The target is a DUF6924 domain-containing protein from Aspergillus, and the sequence may cover just one domain of it: MSLIPIICTHEVSPTVITSILSTAYEASSKIDSPPSLILIMTADAAELQKYTEDSVTMPPVESLQYPFLGWDIGKIAEFLQEDASETVVDYTTFLVADEKTASDEDTLLLIYSIEDSLESIRLCASYANSQAVSVSIATTDVGELWSLADEDGVYRGGPQRPPPRKGGEAPRKQL

The starting design is a 64-residue minibinder: KTEEERERKRMLELELKVLEYLLAQFRFSINKAAKRGEDVTEEVEIYDEQAAEIEEFRQFVRSQ

In silico complex, binder last:
Amino acid sequence: MSLIPIICTHEVSPTVITSILSTAYEASSKIDSPPSLILIMTADAAELQKYTEDSVTMPPVESLQYPFLGWDIGKIAEFLQEDASETVVDYTTFLVADEKTASDEDTLLLIYSIEDSLESIRLCASYANSQAVSVSIATTDVGELWSLADEDGVYRGGPQRPPPRKGGEAPRKQL
Amino acid sequence: KTEEERERKRMLELELKVLEYLLAQFRFSINKAAKRGEDVTEEVEIYDEQAAEIEEFRQFVRSQ
């Protein structure tokens, strides 16, 4: 089974990462979605080759290393495409724990990247596991998640309030 | 290789990801039922058969 990498580009504490993973896996368990996330703490290709499907990161996280501090998303995508292909680590779909993650302690940035294309959507912790997997296996896409995101650009599970009222005939889902 | 061959390989890799996820989801469901004290003997046998088929497909995908 492919594991969805979590990459820290900012010093996000072990306590925050633990809280996010616990929240994600608790929510996913309710829909029989297994823990599928792996915290990547090495940029060494040889170490990625050692991972197996049992290498999923389970809370608590007690210590962290930050080899990706200050990396931009394009550089991370290149690293995964070059060094995570043929491993259990997914190279097209990944999560970034960034400065906003450190400040709000509840969100991760989901990246979907194939070749020169890059799409992103911020997920709250509850949906980090289930929606990262869904994008990875193409049961949803970033565009759909964007259409269901809250006004602040964070996906929290779809309609969180009544749909806007519209005069005329426009279908609501097109909004 | 050609663009067509690369695209075919990407499609096979996606199919493999889907199958591996479904297998992992099935295992997770079995483990929850077992924790509730349910008899999961038949489900484990089905799981083992599906895991073997997926392993054969994985080897096929890797050979491409």

The binder lays its first helix across a site made of target loops and helices. Binder L14 and Y21 rest on a nonpolar patch around target V133, I137 and A138, while binder F28 sits against target S29 and the stretch from D32 to P35. Binder R10, K17 and K32 form salt bridges with target E115, D90 and D32, respectively.

All structures and binding effects here are computed, not measured, and may be mistaken. Each trial makes replacements in the template, meaning the best design so far.

## Trial 1: A52P

Binder A52 lies in the second helix and has no steady contact with the target. With A52P the design ranks higher, and it becomes the template. The proline makes no steady contact either, but binder R58 gains a salt bridge to target E53. Proline may alter the helix's shape enough to reposition that arginine.

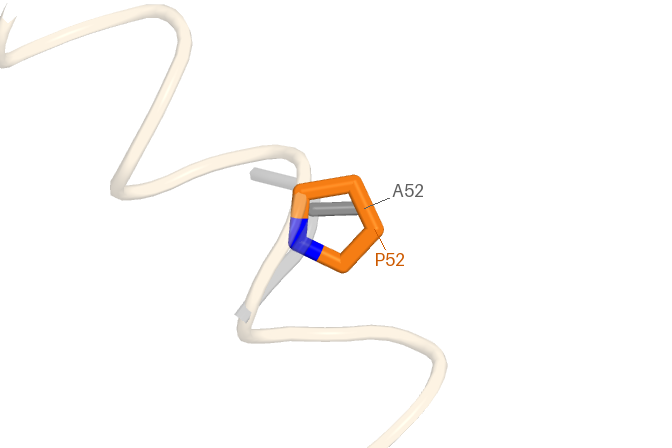
A52P, with no target residue close enough to draw; close-ups show the old side chain in gray, the new one in orange and target residues in blue. Throughout, dashed lines are the polar contacts of just the one model drawn; the text counts only contacts that most of the models share.

## Trial 2: K17Q + Y21W

Binder K17 pairs with target D90 and hydrogen-bonds to T92. One turn along, binder Y21 hydrogen-bonds to target S33 and packs against P34, V133 and I137. The double replacement is a far poorer predicted binder, with no reliable placement on the target. Glutamine gives up the salt bridge's charge and tryptophan may be too bulky, but their effects cannot be separated.

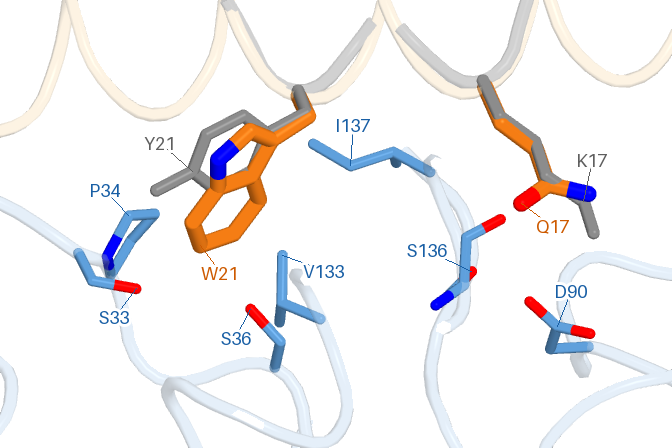
K17Q + Y21W, with target residues including D90, P34, V133 and I137.

## Trial 3: R62W

Near the end of the second helix, binder R62 has no lasting hold on the target. R62W is predicted to be helpful and joins the template. The tryptophan lies against target E86 and T87. Binder K9 also gains a salt bridge to E86, and binder E13 packs against target Y91, although binder Y21 loses its contact with target P34. The broad ring probably gives the second helix a foothold on this loop.

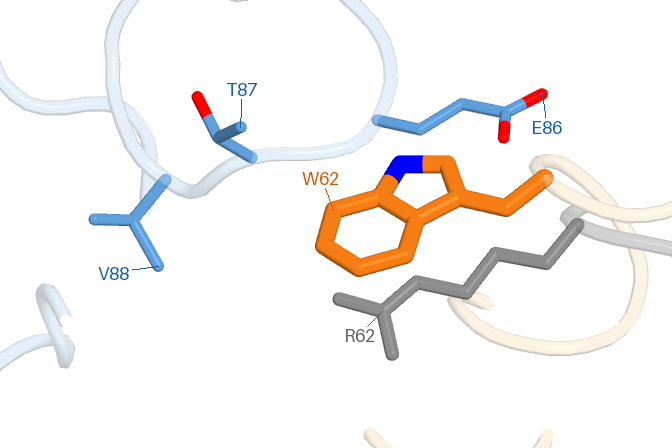
R62W beside target E86, T87 and V88.

## Trial 4: W62L

W62L puts leucine in place of the ring resting on target E86 and T87. The variant ranks lower, so tryptophan stays. Leucine makes no steady contact, the new K9 and E13 interactions disappear, and binder Y21 returns to target P34. A greasy side chain alone seems insufficient here, perhaps because leucine lacks the reach and flat face.

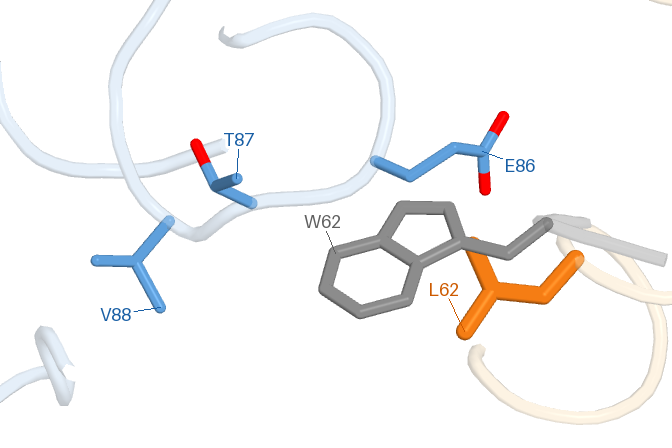
W62L beside target E86, T87 and V88.

## Trial 5: E13Q

Binder E13, in the first helix, both hydrogen-bonds to target Y91 and packs against it. E13Q is expected to hurt and is not kept. Glutamine preserves both interactions, so the contacts do not explain the loss. The charged glutamate may simply be the stronger hydrogen-bond acceptor.

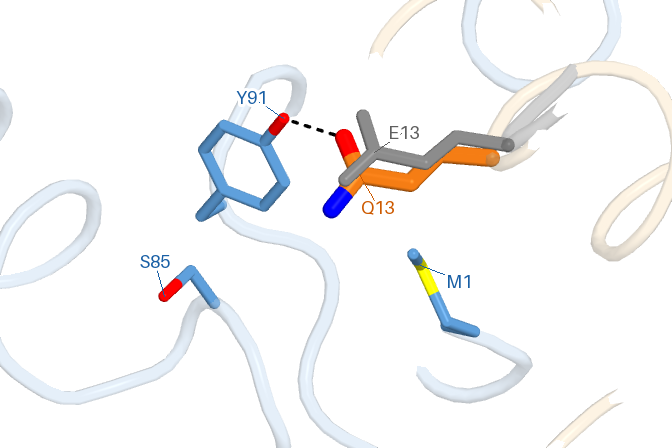
E13Q with target M1, S85 and Y91.

## Trial 6: E13I + E20S

Here the glutamate on target Y91 changes along with binder E20, which packs on target M1, hydrogen-bonds to its backbone and sits near the like-charged target E53. The result is far inferior by the score, and the template stands. The binder adopts a different pose, with I13 against target M1, E53 and V88, and S20 against target I137. Losing the original polar anchors may free the helix to move, though neither replacement can be blamed alone.

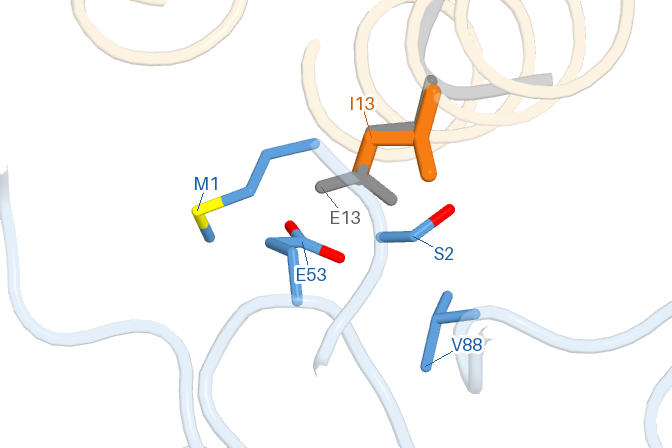
E13I with target M1, S2, E53 and V88.

## Trial 7: S29N + K35E

Binder S29 and K35 sit late in the first helix, and neither touches the target steadily. Together the replacements give a better predicted binder, and both enter the template. N29 packs against target D32, E35 makes no steady contact, and binder L16 now meets target M1. Asparagine's extra reach could help, as could a change in charge at position 35, but the credit cannot be divided.

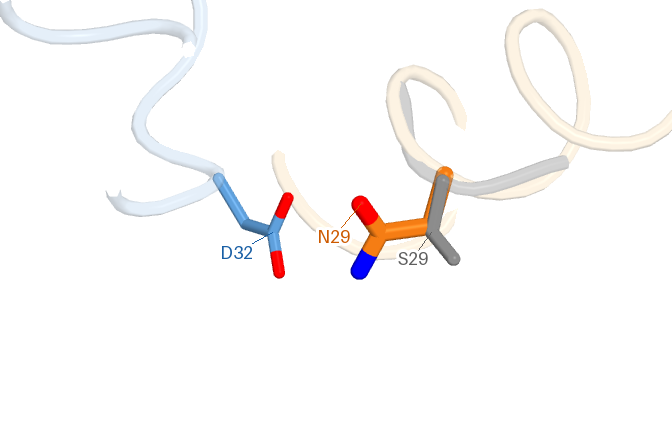
S29N next to target D32.

## Trial 8: W62E

This trial swaps the tryptophan on target E86 and T87 for glutamate. W62E is predicted to be very harmful and is dropped. No dependable pose emerges. The likely trouble is that it removes the ring while bringing a negative charge toward the acidic E86.

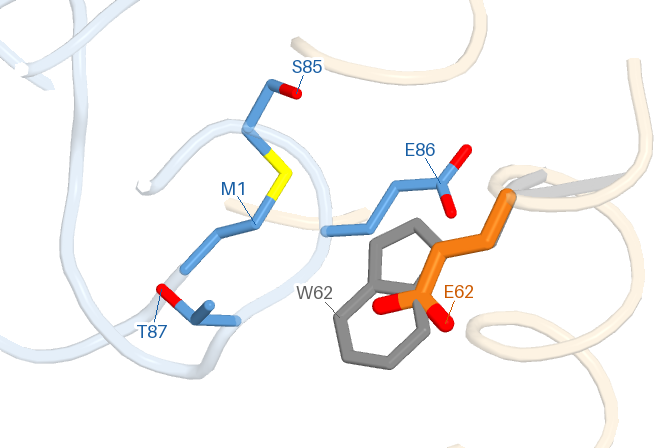
W62E with target M1, S85, E86 and T87.

## Trial 9: A24D

Binder A24, midway along the first helix, only grazes target P34. The A24D variant is inferior by the score, so alanine remains. Aspartate just brushes target S2 and P34, and binder L16 loses its packing on target M1. A charged group with no partner probably suits this spot less well than a small methyl group.

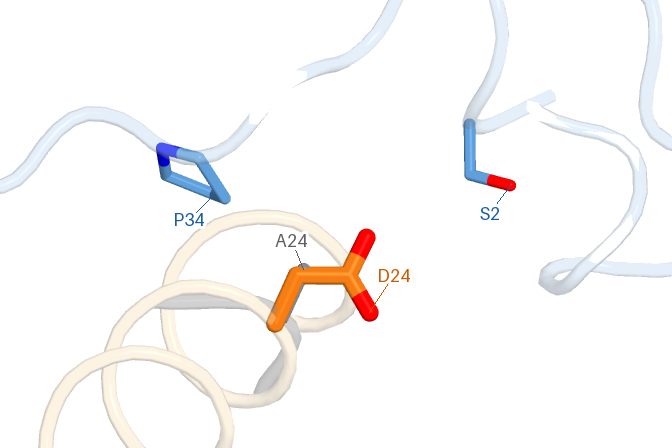
A24D near target S2 and P34.

## Trial 10: N29D

Binder N29 rests against target D32, and N29D keeps its shape while adding a negative charge. The design ranks far lower and is set aside. The pose shifts, with D29 now hydrogen-bonding to target Y127 and packing on Q160, while binder K32 loses its hydrogen bond to the backbone of target S29. Repulsion from target D32 is a plausible cause, since neutral serine and asparagine both sit here without that shift.

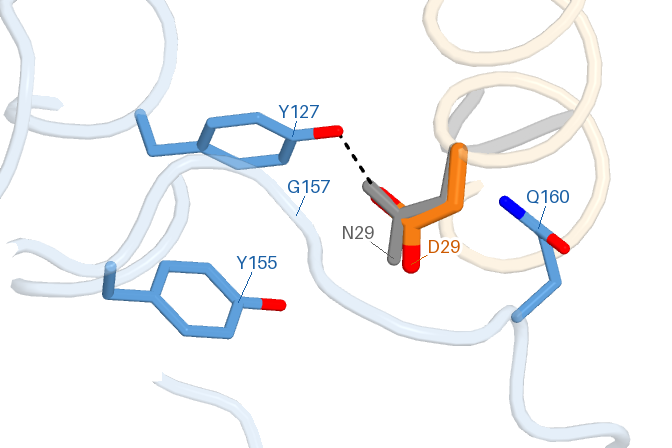
N29D with target Y127, Y155, G157 and Q160.

## Trial 11: L16I

Binder L16 packs against M1, the target's first residue. L16I leaves the ranking about the same, and the template keeps leucine. Isoleucine makes only glancing contact with M1, which suggests that a snug fit from this one side chain matters little.

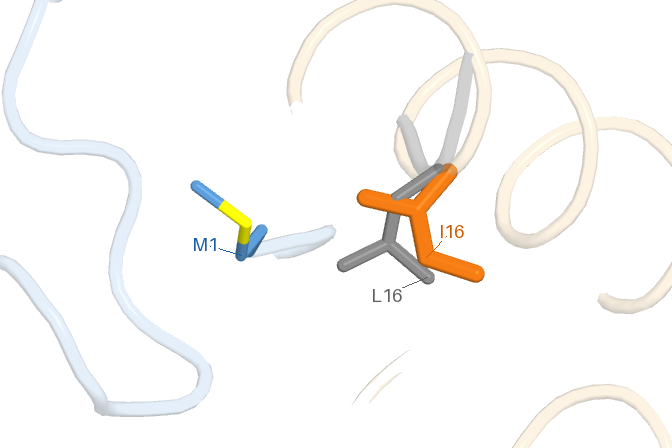
L16I next to target M1.

## Trial 12: E35A

Binder E35 has no steady partner on the target. Trimming it to alanine is predicted to be harmless but brings no gain, so E35 stays. Alanine has no steady partner either. The glutamate itself therefore seems unimportant to trial 7's gain, though removing the original lysine could still have mattered.

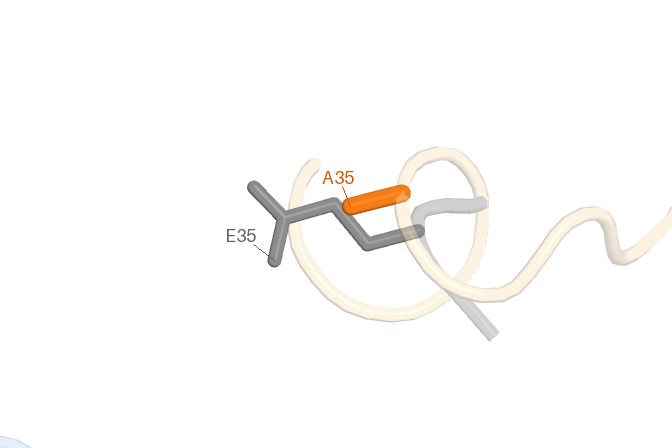
E35A, with no target residue close enough to draw.

## Trial 13: A24P

A24P places proline where binder A24 lightly touches target P34. It is expected to hurt badly and is not carried forward. P24 packs on target M1 and binder E20 gains a hydrogen bond to target S2, but binder E13, L16 and K17 all lose their packing on M1. Proline cannot donate a backbone hydrogen bond, so it may distort the main binding helix.

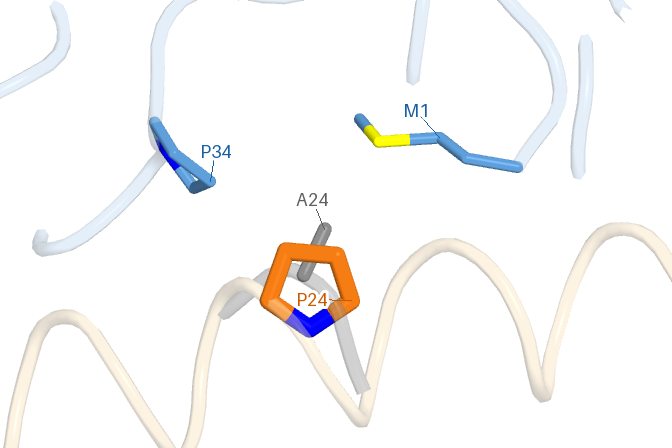
A24P with target M1 and P34.

## Trial 14: T2S

Binder T2 lies in the loop ahead of the first helix, without steady target contact. T2S is neither superior nor inferior by the score, so threonine remains. Serine is likewise out of contact, and new packing between binder R10 and target I114 brings no evident benefit. So conservative a change outside the interface probably has little to act on.

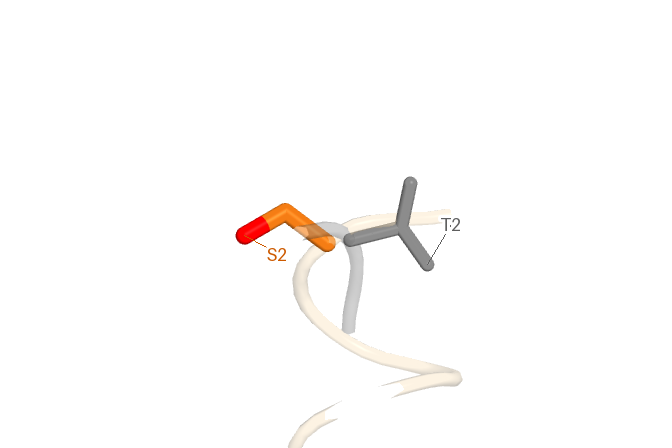
T2S in the binder, with no target residue within drawing range.

## Trial 15: W62M

Methionine now takes the place of binder W62, which covers target E86 and T87. This is a much poorer predicted binder, with no trustworthy pose, and tryptophan is retained. A flexible chain apparently cannot stand in for the rigid ring. Lost contact does not explain the size of the drop, however, since arginine and leucine also lacked it and still gave a pose.

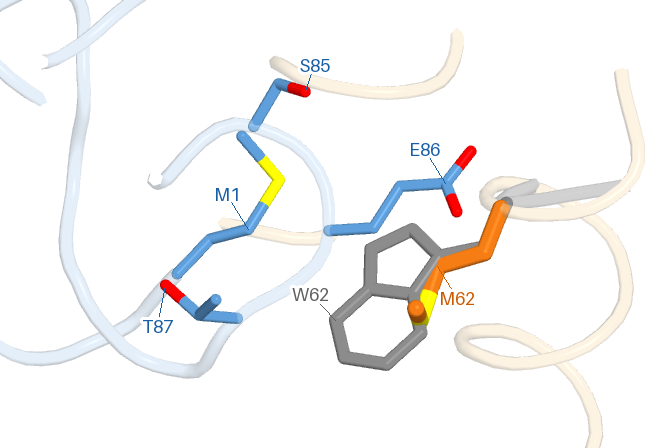
W62M with target M1, S85, E86 and T87.

## Trial 16: K32T + W62K

Binder K32 forms a salt bridge with target D32 and hydrogen-bonds to the backbone of target S29, while binder W62 lies on target E86 and T87. Replacing both is predicted to be highly harmful, and the template is unchanged. The binder's placement becomes uncertain. Threonine lacks lysine's length and charge, and lysine lacks tryptophan's ring, so either loss could be responsible.

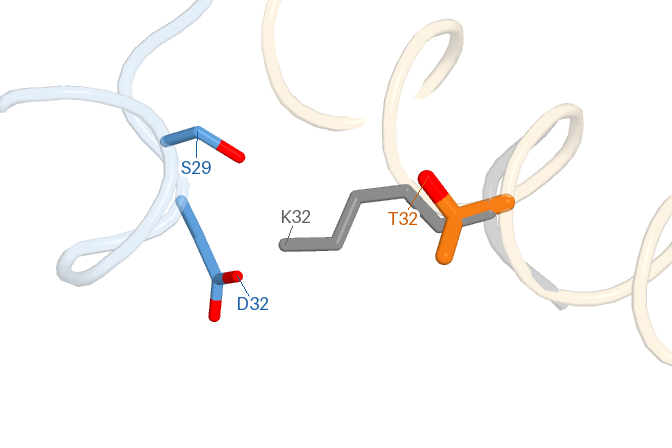
K32T with target S29 and D32.

## Trial 17: Y21I

In the template, binder Y21 packs against target V133 and I137. With Y21I the design ranks far lower, and tyrosine stays. The prediction settles on no convincing pose. Isoleucine is nonpolar but shorter and branched, so it probably cannot cover this patch as the tyrosine ring does.

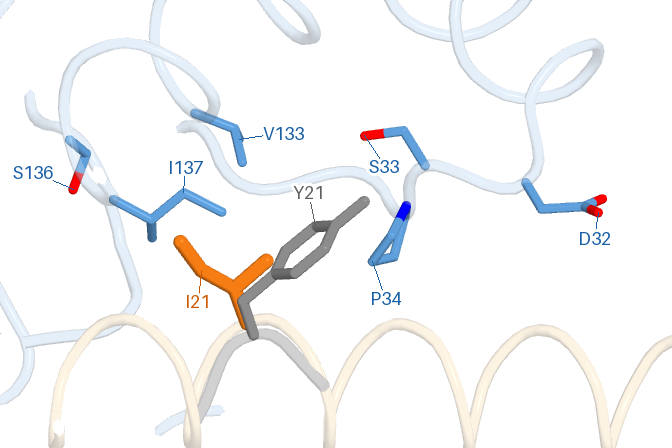
Y21I with target residues including P34, V133, S136 and I137.

## The resulting design

The best design overall comes from trial 7 and carries S29N + K35E + A52P + R62W. It is a far better predicted binder than the starting design, and its interface is modelled with confidence.

Its sequence is: KTEEERERKRMLELELKVLEYLLAQFRFNINKAAERGEDVTEEVEIYDEQAPEIEEFRQFVWSQ

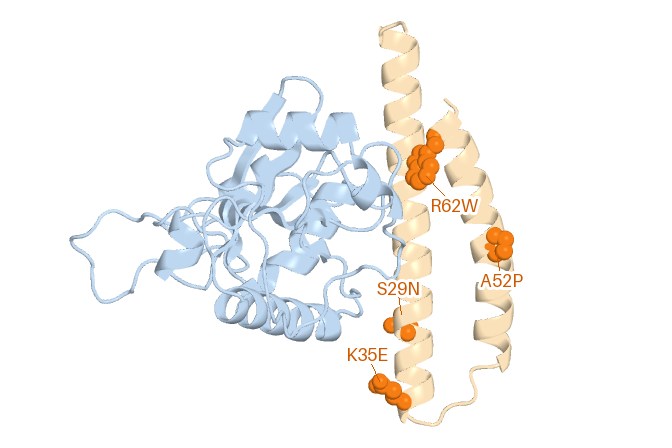
The final complex, with the target in pale blue, the binder in pale orange and side chains that differ from the start as orange spheres.

## What this target wants

The predictions favor a first helix with a nonpolar, aromatic center. Binder L14 and Y21 cover the patch around target I137, and binder F28 lies against target S29 and D32 to P35. Of these, only position 21 is varied, and tyrosine fares best there.

Around that center, the modelled interface pairs positive side chains with target acids: binder K9 with E86, R10 with E115, K17 with D90, R27 with D54 and K32 with D32. Most of these pairs are not tested individually. Glutamate is preferred at binder position 13, facing target Y91, along with a small alanine at 24 and a neutral residue such as asparagine at 29.

On the second helix, the predictions favor tryptophan at 62 against target E86 and T87, and proline at 52 helps without steady contact. Binder positions 2, 16 and 35 tolerate the modest changes tried. They disfavor acids at 24, 29 or 62, proline in the middle of the binding helix, and aliphatic substitutes for the rings at 21 and 62.